Antibody mutations against a bacterial YciI family protein

The target, a YciI family protein: MISRHFLRLKEYTEKGKVILAGRTLNDDDTGFGIVIFEAENETSAKQFMKDDPAISEGMMEGTLFPYRVALMRE

The starting antibody Fv, numbered sequentially along each chain: VH: EVQLVESGGGLVQPGGSLRLSCAASGYTSSFSSSNWVRQAPGKGLEWVGDIYPGKDIINYNQNFKDRFTISRDKSKNTAYLQMNSLRAEDTAVYYCAREAELDWGLYEIAYWGQGTLVTVSS VL: DIQMTQSPSSLSASVGDRVTITCRASESSSDTKYAVRNWFQQKPGKAPKLLIYSADKLESGVPSRFSGSGSGTDFTLTISSLQPEDFATYYCHQEYKSSIAFGQGTKVEIK

A model of the two together, with the target as the first chain:
């Protein structure tokens, strides 16, 4: 499950749809992942998130936020 | 490193029940599935099912779903395989196996126990 | 339900030979690109040991004579120069969606 989730994110990062993907490193139950990605509209963004194996198979819950990248390193 | 110890194997009559345990020691991630894999004498490996400890997500090989139940005890870091309505063809060594993070984001079955023998015979 | 078929089921080879074992999934879906593909070695009386993960990555401590390749429904394990300690049964393994399957095994005998 988690390997399939990672491989999918890796591909979409290589294609440019995913800007950044990562997770917190704390060892407790408060850890979370962040995926920043581009989509045409809210519906397609929800579908992209729902297609993640970690979400569709119940390991993770996804919450979608509209987000603007203000600063990023070159 | 993770150490896995299976227990609960033995001789049981057809139609009987048996509960196997897999005790894990060492650090295990909530993303690391606990797997049951069996091997009949002289035969290949057959996946029985898995459980993900964080959410208790359980998956079964369809051949066993109606007779076998996977569970765990979070406080003991122990997974269980409850086997009911046992048949002669269920005679096998039963292994537990756990995933490890072998590379960033890649979790694969890397830790195996020694196995516990289940014999279903009259 | 996914079935994995290995070819050959058994083989006998000499020390120094190149050995190739092929694994095929019985069903292919349009998104098998993200399937997990592993190879395991098992010696008599022992638990299986992971050799290759993610189709082509060597597990720590595995000799470089072992290699894996392939994607989709077909993937292979190659032993470039067979050694006496390589006699064992080899299993391919796939995770696709929430389904996990092992191949039937390939027994390698050394002469």
């Amino acid at each position: 499950m988690i390997s399939r989730h990672f491989l999918r994110l890796k591909e979409y990062t290589e294609k440019g749809k995913v800007i950044l993907a990562g997770r917190t490193l704390n060892d407790d139950d408060t850890g979370f992942g962040i995926v920043i990605f581009e989509a045409e509209n809210e519906t397609s963004a929800k579908q992209f998130m729902k297609d993640d194996p970690a979400i569709s198979e119940g390991m993770m819950e996804g919450t979608l936020f509209p987000y603007r990248v203000a600063l990023m390193r070159e | 490193e993770v150490q896995l110890v299976e227990s609960g194997g033995g001789l049981v009559q057809p139609g009987g029940s048996l509960r196997l345990s897999c005790a894990a020691s060492g650090y295990t991630s909530s993303f690391s599935s606990s797997n049951w894999v069996r091997q009949a004498p002289g035969k290949g490996l057959e996946w029985v099912g898995d459980i993900y400890p964080g959410k208790d997500i359980i998956n079964y090989n369809q051949n066993f779903k109606d007779r076998f139940t996977i569970s765990r005890d979070k406080s003991k870091n122990t997974a269980y395989l409850q086997m009911n309505s046992l048949r002669a063809e269920d005679t096998a060594v039963y292994y537990c196996a756990r995933e490890a993070e072998l590379d960033w984001g890649l979790y694969e079955i890397a830790y195996w126990g020694q196995g516990t023998l289940v014999t279903v015979s009259s | 339900d996914i079935q994995m078929t290995q070819s050959p089921s058994s083989l006998s080879a000499s020390v120094g030979d190149r050995v190739t074992i092929t694994c095929r999934a019985s069903e292919s879906s349009s998104d098998t690109k993200y399937a997990v593909r592993n190879w395991f070695q098992q010696k008599p009386g022992k638990a299986p040991k992971l050799l290759i993960y993610s189709a082509d990555k060597l597990e720590s401590g595995v000799p470089s004579r072992f290699s894996g390749s392939g994607s989709g429904t077909d993937f292979t394990l190659t032993i470039s120069s067979l050694q006496p300690e390589d006699f064992a049964t080899y299993y391919c393994h796939q995770e696709y969606k929430s389904s996990i399957a092992f191949g039937q095994g390939t027994k390698v005998e050394i002469k």

All structures and binding outcomes here are a computer model's predictions, not measurements.

Round 1. Can you work out the effect of heavy K55L on how well the binder recognises the target? Prediction: Recognition suffers. In the starting design, which is the first template, heavy Lys55 of CDR-H2 rests against target Met59. Leucine might seem a good partner for methionine, but this complex cannot be modelled reliably, so the cause stays unclear. The mutation is dropped.

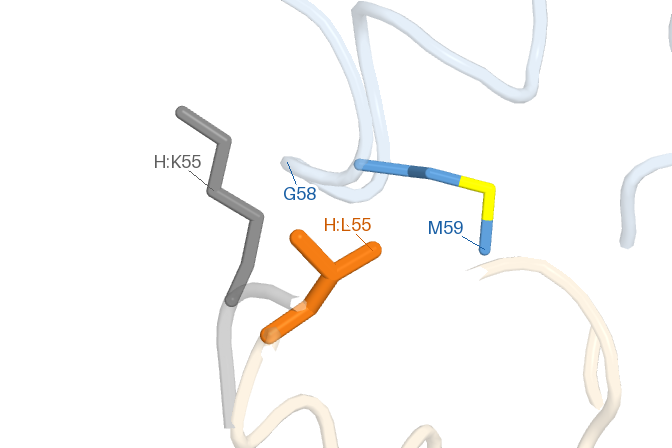
Heavy K55L near target Gly58 and Met59, with the old side chain gray, the new one orange and target residues blue. Only one of the repeated predictions is pictured each time, with dashes for its possible hydrogen bonds; the text goes by what most predictions agree on, which may be fewer bonds.

Round 2. Is binding preserved, improved or reduced following heavy Y52I + E108Q and light Y34H + Y96P? Prediction: Reduced. In the template, heavy Tyr52 lies against target Met1 and Met59, and heavy Glu108 hydrogen-bonds to target Ser3. Light Tyr34 covers target Leu7, Arg8 and Glu11, hydrogen-bonding to the last, while light Tyr96 grazes target Arg4. The variant has no dependable placement, and no single mutation can be blamed. The template stands.

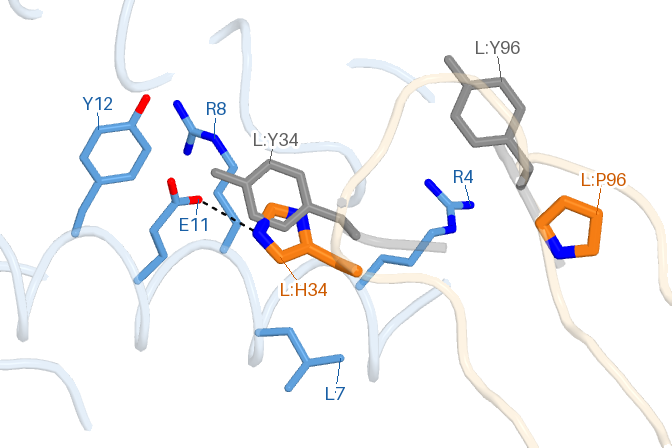
Light Y34H + Y96P with target Arg4, Leu7, Arg8, Glu11 and Tyr12.

Round 3. What is the likely effect of heavy Y52F + L106M and light R37L? Prediction: Likely a gain in binding. Heavy Phe52, lacking tyrosine's hydroxyl, keeps target Met1 and Met59 and adds Ile2, all nonpolar partners. Heavy Met106 in CDR-H3 meets target Ser3, Phe6 and Leu7 as leucine does, and light position 37 makes no lasting contact either way. Heavy Lys55 also shifts from target Met59 to Glu61. This round alone cannot divide the credit, and all three mutations enter the template.

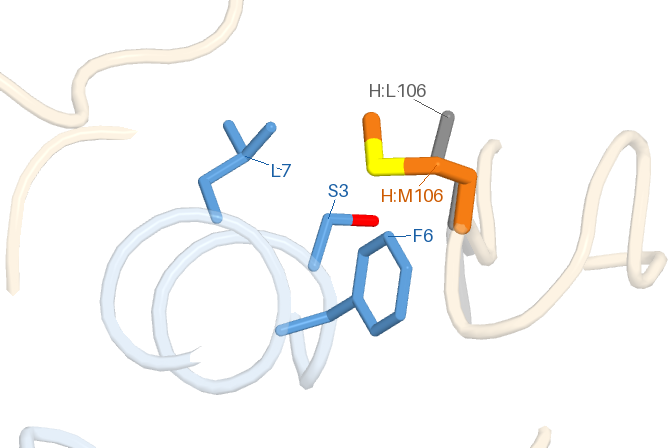
Heavy L106M with target Ser3, Phe6 and Leu7.

Round 4. Where does the heavy Y27D variant land relative to the template? Prediction: Below it. Heavy Tyr27 in CDR-H1 leans on target Asp27 and hydrogen-bonds to it. Aspartate loses this contact, plausibly because it is shorter and repelled by the target's acidic loop. A salt bridge from heavy Lys74 to target Asp29 also disappears. Tyrosine stays.

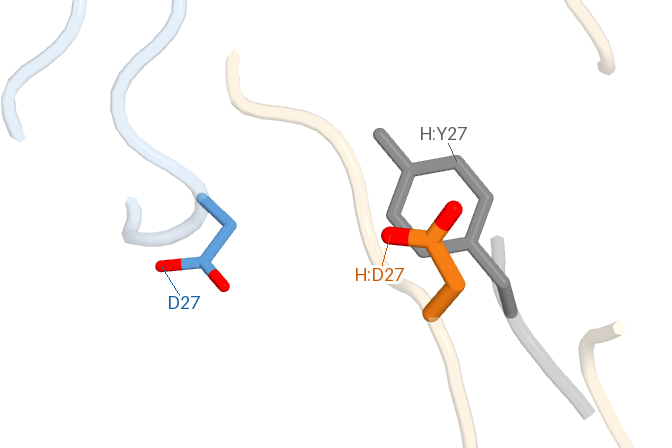
Heavy Y27D with target Asp27.

Round 5. How does heavy Y107R alter the way the binder recognises the target? Prediction: Recognition worsens sharply. Heavy Tyr107 in CDR-H3 sits against target Ile2, and its backbone hydrogen-bonds to target Ser3. With arginine, no trustworthy arrangement emerges. A flexible, charged side chain is probably a poor substitute for a ring beside isoleucine. The template is unchanged.

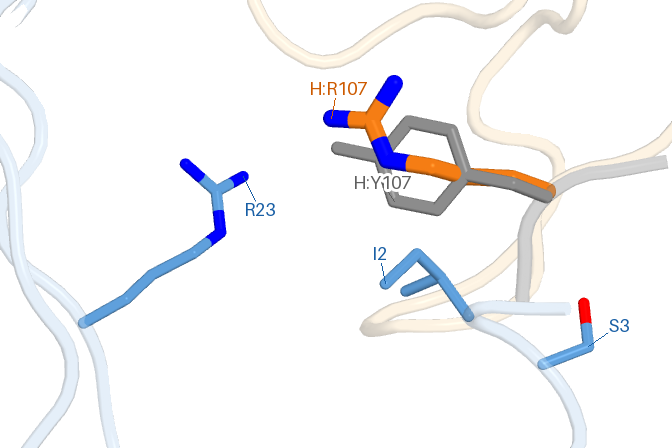
Heavy Y107R with target Ile2, Ser3 and Arg23.

Round 6. Is binding worse or better with heavy F52Y? Prediction: Worse. This reversal isolates one mutation from round 3. Tyrosine still touches target Ile2 and Met59, but both it and heavy Asp50 lose target Met1. New contacts elsewhere do not compensate, suggesting that the hydroxyl fits poorly among these nonpolar side chains. Heavy Phe52 stays.

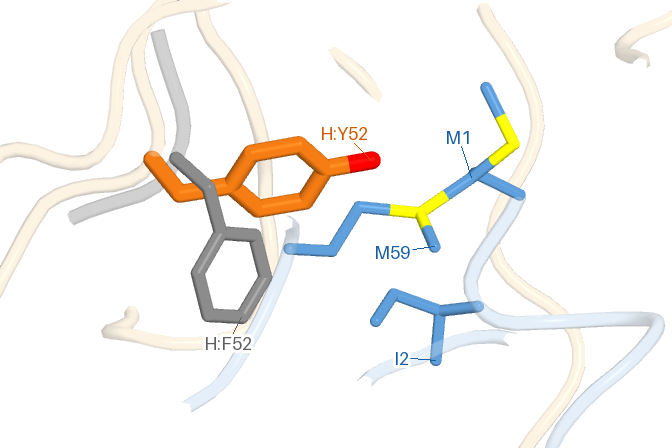
Heavy F52Y with target Met1, Ile2 and Met59, the old binder overlaid on the new pose.

Round 7. Can you tell what heavy I57V does to recognition of the target? Prediction: Recognition improves. Heavy Ile57 in CDR-H2 presses on target Gly58, whereas the smaller valine only brushes target Glu57, Gly58 and Met59. The contacts do not explain the gain, though less bulk may let the loops settle together. Valine joins the template.

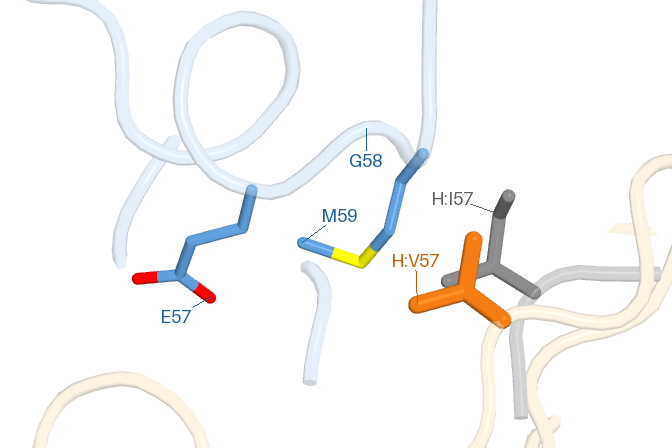
Heavy I57V with target Glu57, Gly58 and Met59.

Round 8. Is binding preserved, improved or reduced following heavy Y27R + N59I + E101D and light E95A? Prediction: Greatly reduced. In the template, heavy Tyr27 hydrogen-bonds to target Asp27, heavy Asn59 skims target Met1, and heavy Glu101 forms a salt bridge with target Arg23. Light Glu95 engages the target's Met1 backbone and Arg4 through a carboxylate that alanine lacks. Lost polar pairings are a plausible cause, but the variant's placement is too uncertain to tell. None of the mutations is kept.

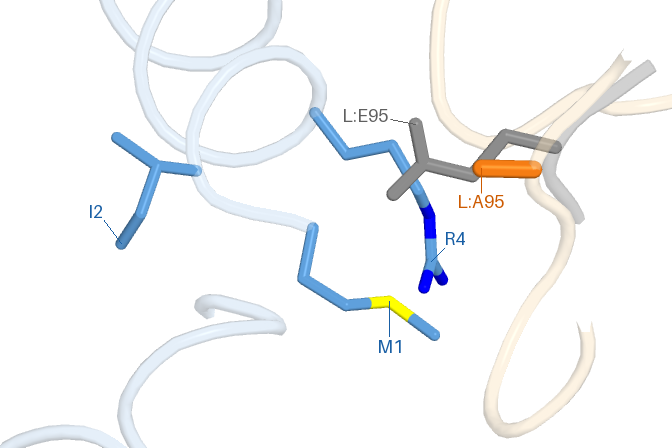
Light E95A with target Met1, Ile2 and Arg4.

Round 9. What is the likely effect of heavy S30R? Prediction: Likely a gain in binding. Heavy Ser30 in CDR-H1 has no consistent partner, while arginine reaches target Gly31. Its length probably helps, and its positive charge may suit the nearby target Asp27 and Asp28. Although light Lys97 loses its backbone hydrogen bond to target Arg4, the variant becomes the template.

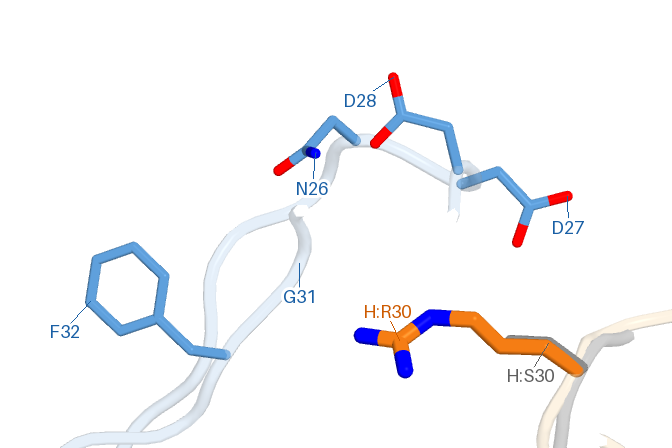
Heavy S30R with target Asn26, Asp27, Asp28, Gly31 and Phe32.

Round 10. Where does the heavy K55R variant land relative to the template? Prediction: On par. Arginine keeps lysine's contact and salt bridge with target Glu61, spreads over target Met59 and Met60, and hydrogen-bonds to the backbone of target Gly58. These extra contacts bring no clear benefit, so the template keeps lysine.

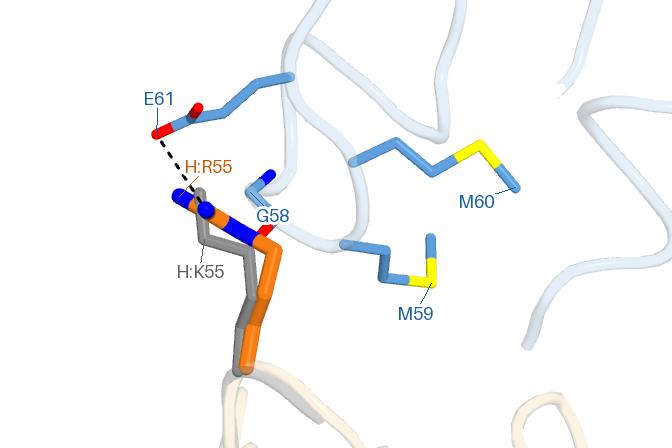
Heavy K55R with target Gly58, Met59, Met60 and Glu61.

Round 11. How does heavy T28I + F31L + K55R + W104I alter recognition of the target? Prediction: Recognition improves. Heavy position 28 still has no stable contact, and heavy Leu31 keeps target Arg23 but gives up Met60. Heavy Ile104, like the tryptophan it replaces, only grazes target Phe6. Heavy Arg55 repeats its round 10 contacts. Since that mutation alone is neutral, the gain presumably needs one or more of the others, though the contacts do not show which. All four are carried forward.

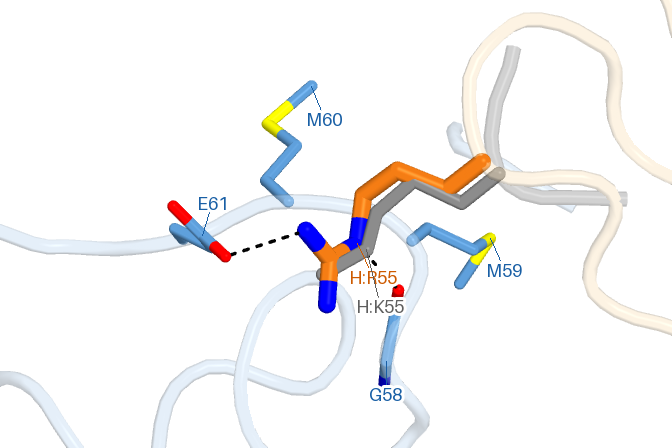
Heavy K55R beside target Gly58, Met59, Met60 and Glu61.

Round 12. Is binding worse or better with light E95D? Prediction: Much worse. The shorter acid in CDR-L3 keeps the hydrogen bond to the target's Met1 backbone and even gains a salt bridge with target Arg4. However, light Tyr34 loses target Arg4 and Arg8, heavy Val57 loses target Met59, and light Thr32 picks up target Arg8 and Glu11. The shorter reach may pull the interface into a poorer fit. Glutamate stays.

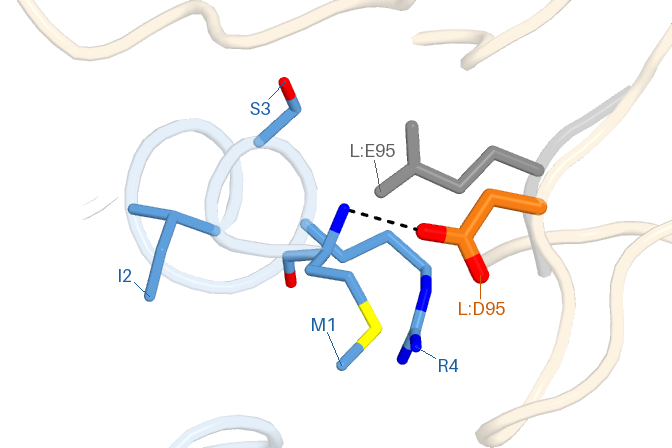
Light E95D with target Met1, Ile2, Ser3 and Arg4.

Round 13. Can you work out how heavy R30S + R55K + V57I + M106L affects recognition? Prediction: Recognition suffers badly. Each mutation restores a starting residue. Heavy Ser30 hydrogen-bonds to target Asp27, replacing arginine's bond to the target's Asp28 backbone. Heavy Lys55 holds only target Glu61, heavy Ile57 loses target Met59, and heavy Leu106 keeps methionine's partners. Thinner coverage around target Met59 may contribute, but the individual effects cannot be separated. The template stands.

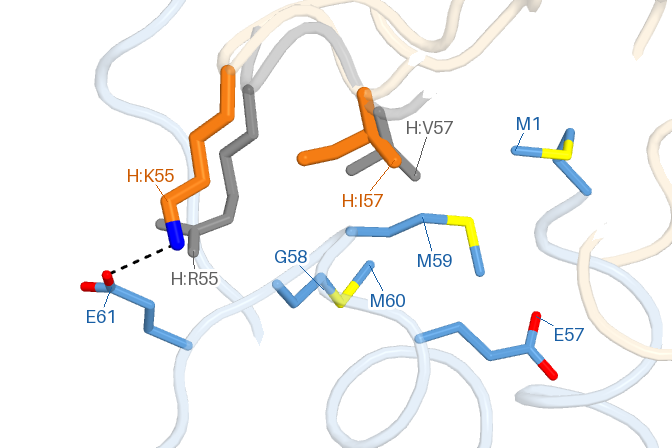
Heavy R55K + V57I with target Met1, Glu57, Gly58, Met59, Met60 and Glu61.

Round 14. Is binding preserved, improved or reduced following heavy R55M + M106F + Y107L? Prediction: Greatly reduced. Uncharged heavy Met55 still touches target Met60 and Glu61, but forfeits the salt bridge and the contacts with target Gly58 and Met59. Heavy Phe106 keeps target Phe6 and Leu7 but loses Ser3. Heavy Leu107 retains its backbone bond to target Ser3 but loses target Ile2. Any of these losses could matter, and all three mutations are dropped.

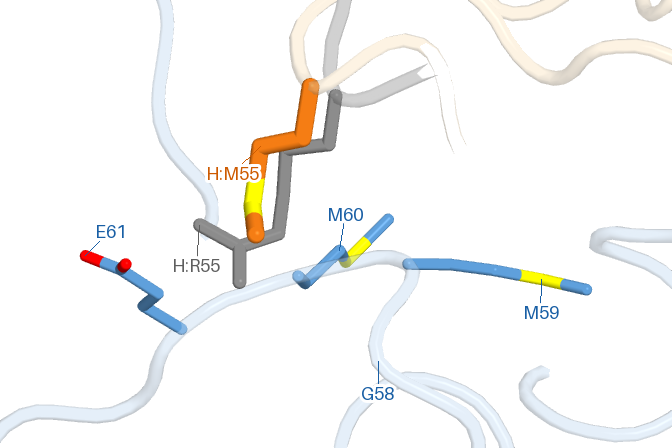
Heavy R55M with target Gly58, Met59, Met60 and Glu61.

Round 15. What is the likely effect of heavy G105F? Prediction: Likely a loss in binding. Heavy Gly105 in CDR-H3 lightly touches target Ile2, Ser3 and Phe6, while phenylalanine lies against target Phe6 and Arg23. The added contact does not explain the loss; the loop may need glycine's small size or backbone freedom. Glycine stays.

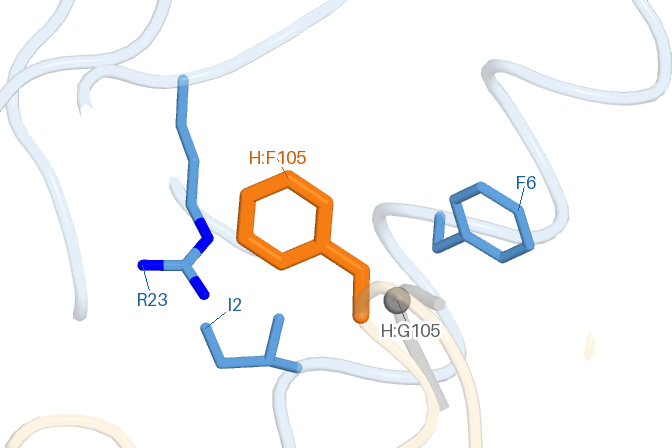
Heavy G105F with target Ile2, Phe6 and Arg23.

The best design overall is the template from round 11, which is predicted to bind far better than the start and has a confidently modelled interface. It carries heavy T28I + S30R + F31L + Y52F + K55R + I57V + W104I + L106M and light R37L.

Its sequence: VH: EVQLVESGGGLVQPGGSLRLSCAASGYISRLSSSNWVRQAPGKGLEWVGDIFPGRDVINYNQNFKDRFTISRDKSKNTAYLQMNSLRAEDTAVYYCAREAELDIGMYEIAYWGQGTLVTVSS VL: DIQMTQSPSSLSASVGDRVTITCRASESSSDTKYAVLNWFQQKPGKAPKLLIYSADKLESGVPSRFSGSGSGTDFTLTISSLQPEDFATYYCHQEYKSSIAFGQGTKVEIK

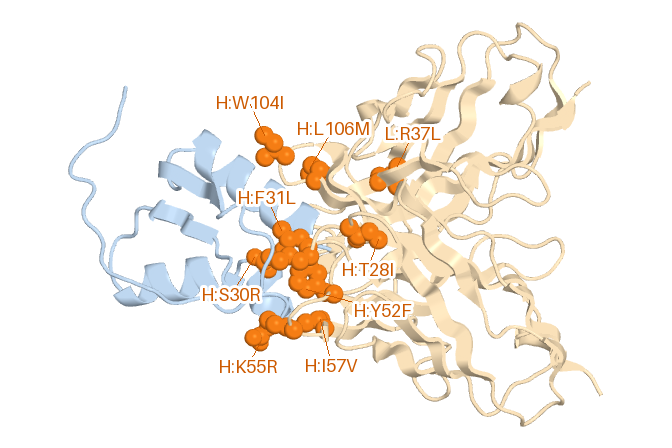
The whole final complex, with the target pale blue, the binder pale orange and side chains that differ from the start as orange spheres.

Against this target, the predictions favor a binder that encloses the N-terminus and the helix that follows. They prefer phenylalanine to tyrosine at heavy 52, against target Met1, Ile2 and Met59, and glutamate to aspartate at light 95, at the target's Met1 backbone. They also favor keeping heavy Tyr107 on target Ile2. Nonpolar heavy Met106 and hydrogen-bonding heavy Glu108 and light Tyr34 line the helix, though none is tested alone.

Around the target's loops, the predictions favor tyrosine at heavy 27 and arginine at heavy 30 near the acidic stretch, a compact valine at heavy 57, and a positive side chain at heavy 55 facing target Glu61. The best design also retains heavy Glu101 opposite target Arg23. The changes to avoid are an acid at heavy 27, a nonpolar residue at heavy 55, a bulky ring at heavy 105, arginine at heavy 107 and a shortened side chain at light 95, even where they add modelled contacts.